# Fitting a minibinder to a GntR-type domain

The starting design is a helical minibinder of 82 residues that rests its second and fourth helices against a bacterial HTH gntR-type domain-containing protein. All structures and binding effects here are computed predictions, not experimental findings.

Target sequence: MIIELDMSSDIPIYVQLRNQIVKGIGKGELKADEKLPTVRQLAADAGVNTMTVSKAYQILKNEGFIRTDRRLGAFVADNIDMNKDFCEKLEAELELLSAEACITGMDKETFLNMCS

Starting design: SNIVRMIMESPLSDEEKLDVAINYIVYAYMDGKVTEDDIDEFEEFAEEVLDRIEDRRLARQYRREFYQLLRDIRRAVRARNQ

The two are predicted to dock like this:
């Protein structure tokens, strides 16, 4: 797994790690039930503290994107649950993004076409 | 506890025992299941295994990493319990 971190960004490193893993899952680069690097291995590969990776993995676990086992390690979840709370969160975030797009002069149809 | 004994009694090399212990306690911490007594037990485990490692440079490297990790986890556990 290739992880690229921007040390000059205002975005915390654990958020950057979380985001890259989510994108890897969404793109199909990380497959369901695929074993992830150990927290120690990813920390070494990314050049960051083990607890930073632990925090990213904890967020991913809480969001339902990965599962962890104390003996077997971390895995991409095999059945990511698109429950009601996630859908409500998604609608709120898309509403904000679409409003920002409109302020810049983008019409709704153009915005929707960019999502496809 | 049972997990420290299981690792110590395993056929793993001393280096492998340290690797397994590091991974276990991080994931146990993520589950919210680590107490300060658990951390003390892992410190004792680390001392015993590190004393057996003949490569002194490797032992110093693992000592720095494992104890730093245990300190970080202890600080986090105390913050939860404040």
């Amino acid at each position: 797994m290739i992880i690229e971190l921007d040390m000059s960004s205002d975005i915390p490193i654990y958020v950057q790690l979380r985001n890259q893993i989510v994108k890897g899952i969404g793109k199909g680069e990380l497959k369901a039930d695929e074993k992830l690097p150990t927290v120690r291995q990813l920390a070494a590969d990314a050049g960051v503290n083990t607890m930073t990776v632990s925090k990213a993995y904890q967020i991913l676990k809480n969001e339902g994107f990965i599962r962890t086992d104390r003996r077997l390690g971390a895995f991409v979840a095999d059945n990511i649950d698109m429950n009601k709370d996630f859908c409500e969160k998604l609608e709120a975030e898309l509403e904000l993004l679409s409003a920002e797009a409109c302020i810049t002069g983008m019409d709704k149809e153009t915005f929707l076409n960019m999502c496809s | 506890s049972n997990i420290v004994r299981m690792i110590m009694e395993s056929p793993l090399s001393d280096e492998e025992k340290l690797d397994v212990a590091i991974n276990y306690i991080v994931y146990a911490y993520m589950d919210g299941k680590v107490t300060e007594d658990d951390i003390d037990e892992f410190e004792e485990f680390a001392e015993e295994v590190l004393d057996r490692i003949e490569d002194r440079r490797l032992a110093r490297q693992y000592r720095r990493e494992f104890y730093q990790l245990l300190r970080d986890i202890r600080r986090a556990v105390r913050a939860r319990n404040q």

The binder's helix 2 runs from target Arg40, past Thr38 and Val39, toward Tyr57, Lys61 and Arg70. Its helix 4 lies alongside, meeting target Arg40, Thr50 and Met51. Each design below is built on and compared with the current lead, initially the starting design.

## Around target Thr38, Arg40 and Arg71

What does N23H+Y29L do? In the binder's helix 2, Asn23 rests against target Thr38, and Tyr29 against target Met51.

Result: The design underperforms in silico and is dropped. It has no reliable bound pose, so new contacts are unknown and neither replacement can be singled out.

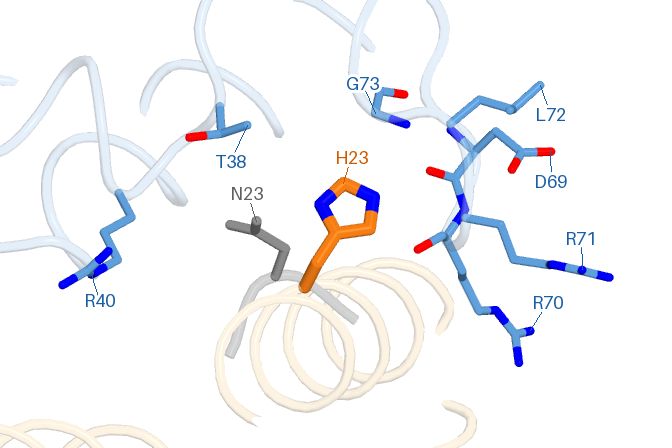
N23H is overlaid on the earlier pose near target Thr38, Arg40 and Arg70, with the old side chain gray, the new one orange and target residues blue. The close-ups each come from a single predicted structure, whose polar contacts are dashed; the text counts only contacts that most of the models share.

How does M6L+D19Y fare? Binder Met6, in helix 1, grazes target Arg71, while binder Asp19, in helix 2, forms a salt bridge with target Arg40.

Result: The pair is expected to reduce affinity and is set aside. Its placement is uncertain, but tyrosine cannot form that salt bridge, which may contribute.

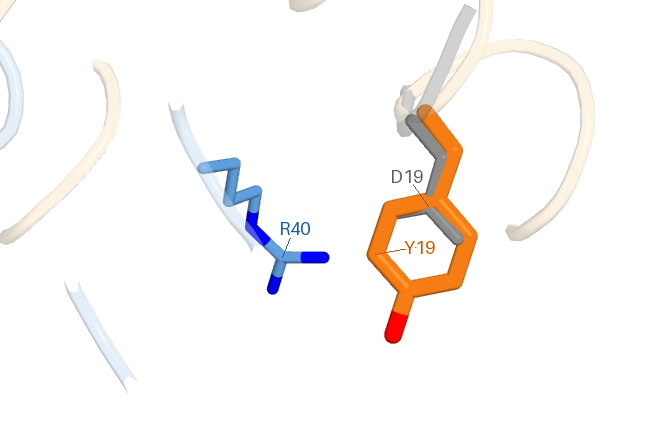
D19Y is superimposed on the earlier pose beside target Arg40.

What about N23L+E65Y? Binder Asn23 touches target Thr38, and binder Glu65, in helix 4, lies against target Arg40 in a salt bridge.

Result: This design comes out behind in the prediction, with no dependable pose, and the starting design remains the current lead. Losing either the amide or the negative charge could be responsible.

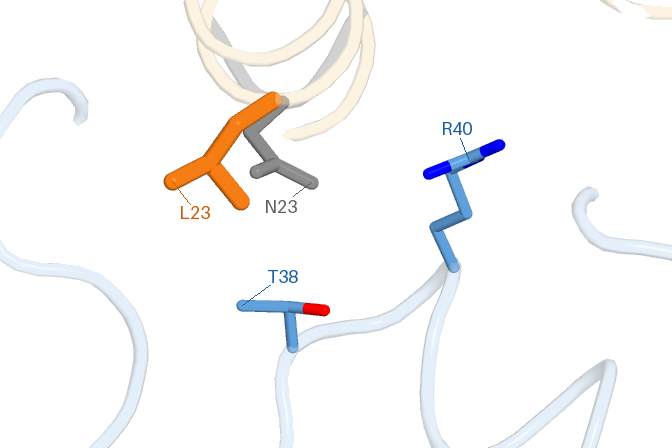
N23L is laid onto the earlier pose near target Thr38 and Arg40.

What happens with M6E? The binder's methionine makes only glancing contact with Arg71, in a target loop.

Result: M6E is predicted to boost binding and becomes the current lead. Binder Glu6 forms a salt bridge with target Arg71, probably turning a marginal contact into a useful attraction.

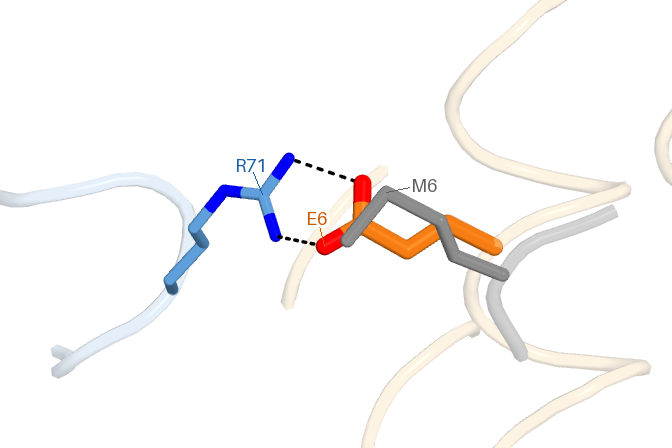
M6E is shown beside target Arg71.

## The middle of helix 2 and neighboring helix 4

How does Y27E+M30L compare? Binder Tyr27 nestles among target Val39, Thr68, Arg70, Gly73 and Ala74. Binder Met30 lies along the target helix carrying Ser54, Tyr57 and Gln58, with a backbone hydrogen bond to Gln58.

Result: The design falls far behind in the prediction and is discarded. No trustworthy pose emerges. Trading a broad ring for a charge, or a flexible chain for a branched one, could each spoil the fit.

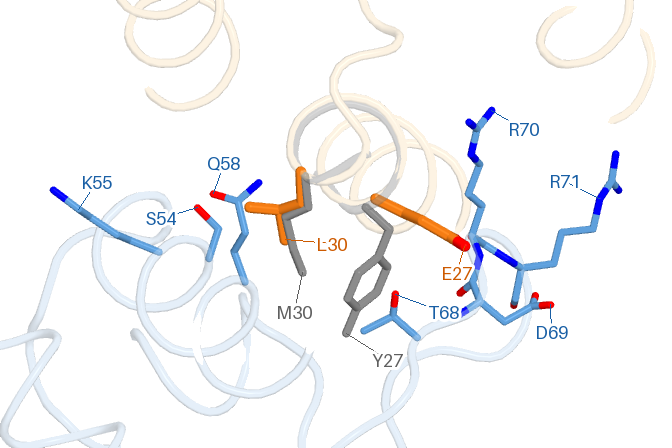
Y27E+M30L is overlaid on the earlier pose near target Ser54, Gln58, Thr68 and Arg70.

What does Y62R do? Binder Tyr62, in helix 4, leans on target Arg40.

Result: Predicted binding is essentially unchanged, so the current lead stays. Binder Arg62 puts a positive charge near target Arg40, apparently at little net cost.

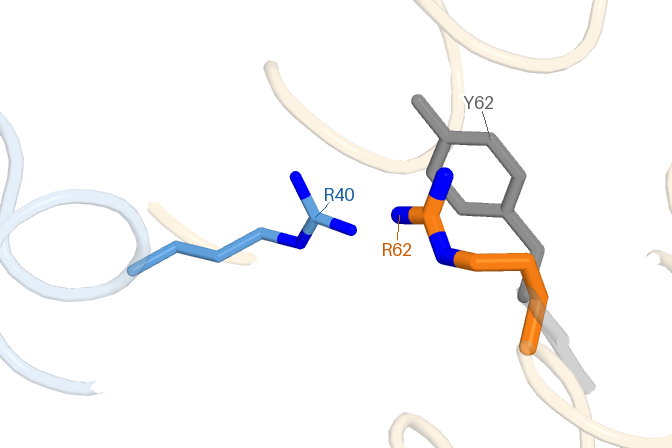
Y62R appears next to target Arg40.

What follows from N23D+Y27F? Binder Asn23 contacts target Thr38, while binder Tyr27 spans target Val39, Thr68, Arg70, Gly73 and Ala74.

Result: The pair outperforms in silico and joins M6E in the current lead. Binder Asp23 still touches target Thr38 and adds a hydrogen bond to the backbone of Val39. Binder Phe27 keeps the ring's contacts and also reaches target Tyr57. A carboxylate is a good hydrogen bond acceptor, and a ring without a hydroxyl may settle more easily, but their contributions cannot be separated.

Elsewhere, binder Asp19 settles against target Thr38 and Arg40, and binder Ile22 against target Val39. Binder Met30 loses its backbone hydrogen bond, and binder Glu65 lets go of target Arg40.

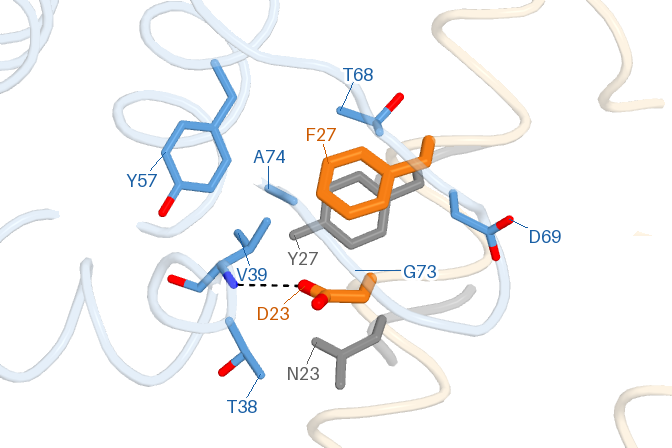
N23D+Y27F is shown among target Thr38, Val39, Tyr57, Thr68 and Gly73.

## Facing target Arg40 and Lys61

What is the effect of D19R? Binder Asp19 now touches target Thr38 and Arg40, forming a salt bridge with the latter.

Result: D19R is expected to reduce affinity sharply and is dropped. Binder Arg19 sits near target Arg40, likely turning attraction into repulsion. Binder Ile22 loses contact with target Val39, binder Asp23 loses its hydrogen bond, and binder Val26 leaves target Ser54. New helix 4 contacts with target Thr50 and Met51 do not appear to compensate.

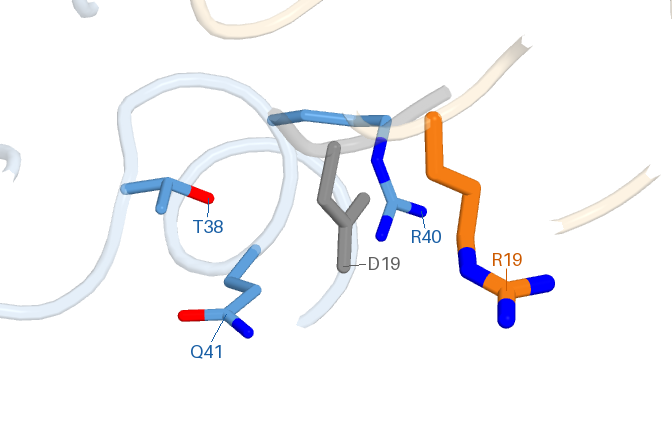
D19R is drawn with target Thr38, Arg40 and Gln41.

And D19E? This replacement keeps the charge facing target Thr38 and Arg40 and lengthens the side chain by one carbon.

Result: The design underperforms heavily in silico, so the current lead keeps its aspartate. Binder Glu19 retains the salt bridge but no longer touches target Thr38, and binder Ile22 again loses target Val39. Binder Glu65 pairs with target Arg40 once more, and binder Ile73 meets target Met51. Charge alone seems insufficient: the short aspartate may let helix 2 sit closer.

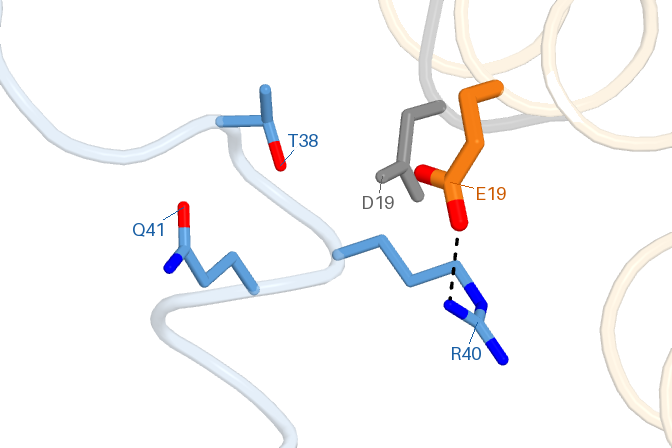
D19E is drawn with target Thr38, Arg40 and Gln41.

How does M30T+D31E fare? Binder Met30 covers target Ser54, Tyr57 and Gln58, and binder Asp31 forms salt bridges with target Lys61 and Arg70.

Result: The pair is predicted to diminish binding greatly and is not kept. Its pose is unresolved. Threonine may be too short, or glutamate may misplace the charge.

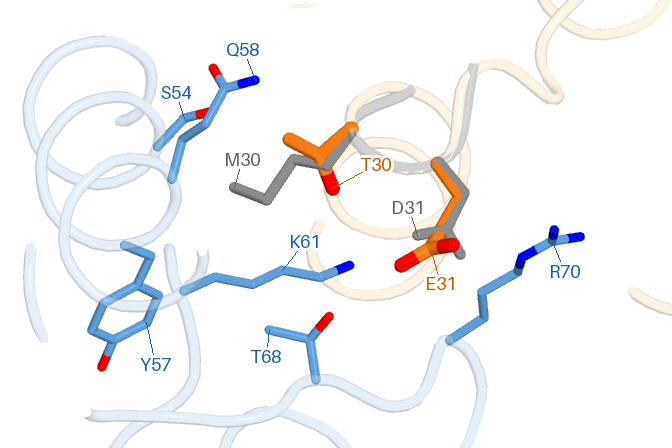
M30T+D31E is laid onto the earlier pose near target Tyr57, Gln58, Lys61 and Arg70.

What about D19L+M30G? Binder Asp19 engages target Thr38 and Arg40, while binder Met30 meets target Ser54, Tyr57 and Gln58.

Result: This design comes out far behind in the prediction and is discarded, without a credible pose. Leucine has no charge and glycine no side chain, and either loss could matter.

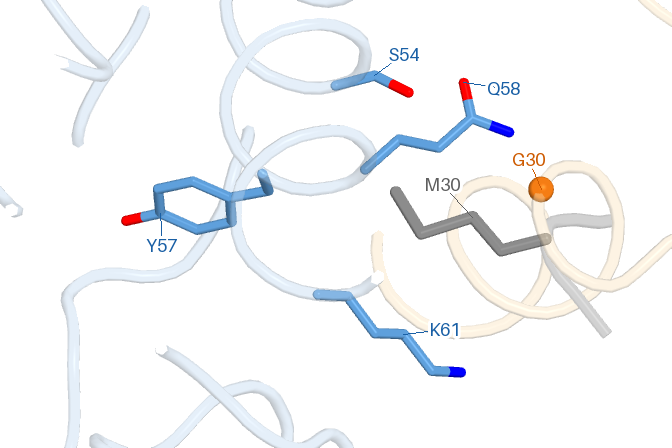
M30G is shown with target Ser54, Tyr57, Gln58 and Lys61.

## Along helices 4 and 2

What does E65S change? In the current lead, Glu65 has no consistent partner on the target.

Result: The design is about level in the prediction and is not carried forward. Binder Ser65 only brushes target Thr50, suggesting that this position now contributes little.

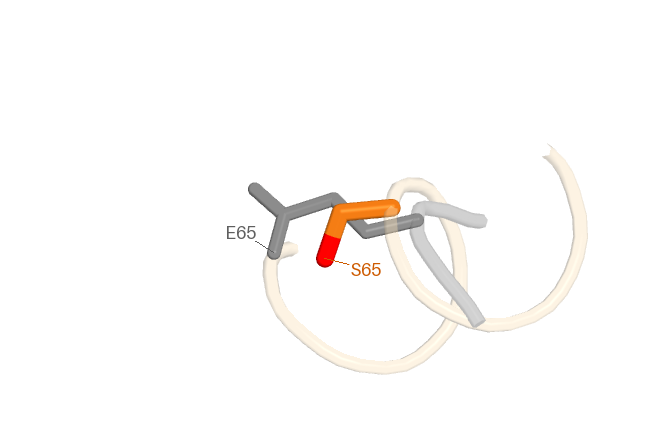
E65S is shown with no target residue close enough to draw.

How does M30D compare? Binder Met30 lays its uncharged side chain across target Ser54, Tyr57 and Gln58.

Result: A large reduction in affinity is expected, and the current lead stands. Binder Asp30 touches and hydrogen bonds to target Gln58 and forms a salt bridge with target Lys61, while binder Glu15 reaches target Arg40. Yet the aspartate misses target Ser54 and Tyr57. The new polar contacts probably cannot repay the loss of methionine's nonpolar packing.

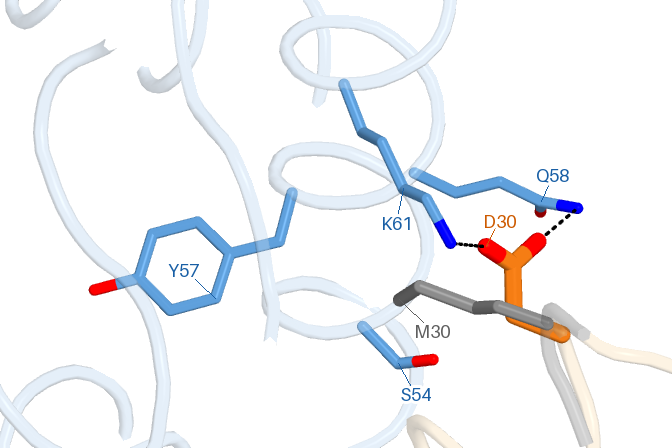
M30D appears with target Ser54, Tyr57, Gln58 and Lys61.

What happens with I22M? Binder Ile22, in helix 2, sits against target Val39 and Arg40.

Result: Predicted affinity holds about steady, and isoleucine stays. Binder Met22 touches only target Arg40. Binder Asp19 trades its packing for a backbone hydrogen bond to that arginine, and binder Asp23 trades its hydrogen bond for a salt bridge to it. Binder Phe27 adds target Thr38. These gains and losses may roughly cancel.

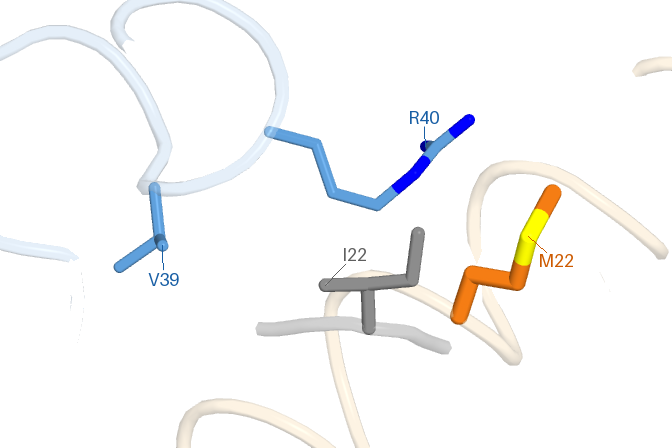
I22M is shown beside target Val39 and Arg40.

What does Y62R do now that the current lead carries N23D+Y27F? Here, binder Tyr62 only skims target Arg40.

Result: The replacement is expected to enhance affinity and enters the current lead. Binder Arg62 rests against target Arg40 despite their like charges. Arginines can stack, but the contacts do not clearly explain the gain. The earlier neutral outcome suggests that it depends on the surrounding sequence.

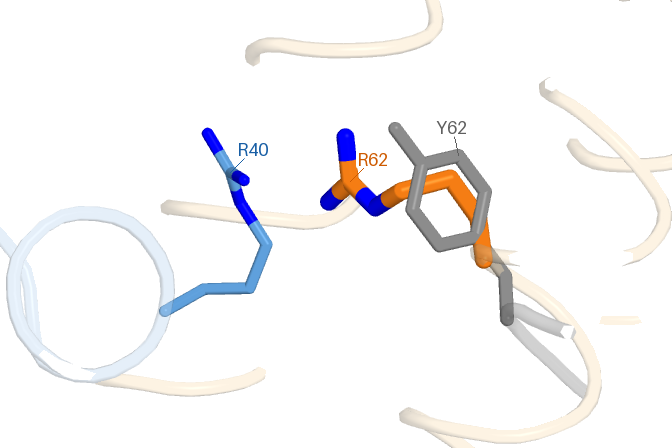
Y62R is drawn beside target Arg40.

What is the effect of F27T? Binder Phe27 contacts target Val39, Tyr57, Thr68, Arg70 and Gly73.

Result: F27T is predicted to diminish binding severely and is dropped. The binder cannot be placed reliably. Threonine is probably too small and polar to fill the ring's space.

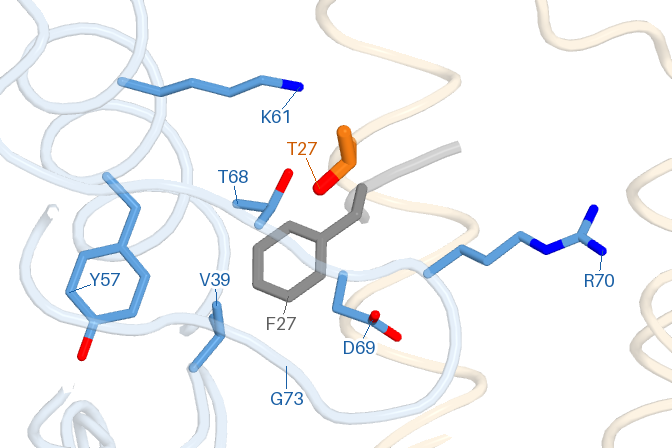
F27T is shown among target Val39, Tyr57, Thr68, Arg70 and Gly73.

## The whole interface

The best design overall carries M6E+N23D+Y27F+Y62R. It comes out far ahead of the starting design in the prediction, with a confidently modelled interface.

Final sequence: SNIVREIMESPLSDEEKLDVAIDYIVFAYMDGKVTEDDIDEFEEFAEEVLDRIEDRRLARQRRREFYQLLRDIRRAVRARNQ

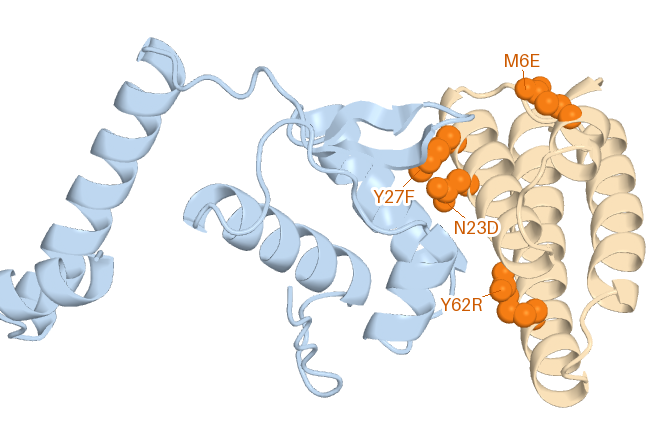
The final complex shows the target in pale blue and the binder in pale orange, with side chains that differ from the start as orange spheres.

For this target, the predictions favor a helix with nonpolar side chains flanked by acidic ones. Binder position 27 suits an aromatic ring between target Val39, Tyr57 and Arg70. Binder position 30 suits a long, uncharged methionine across target Ser54, Tyr57 and Gln58.

Around these, the predictions favor binder Asp19 against target Arg40 and binder Glu6 against target Arg71. Binder Asp23 meets the backbone of target Val39, and binder Asp31 pairs with target Lys61 and Arg70, though neither is tested alone. Binder positions 22 and 65 tolerate methionine and serine respectively, and arginine at binder position 62 helps only in the later sequence.

The predictions argue against lengthening the binder's Asp19 or reversing its charge, swapping its Phe27 for a small polar residue, and trading its Met30 for a short acid, even one that gains a salt bridge.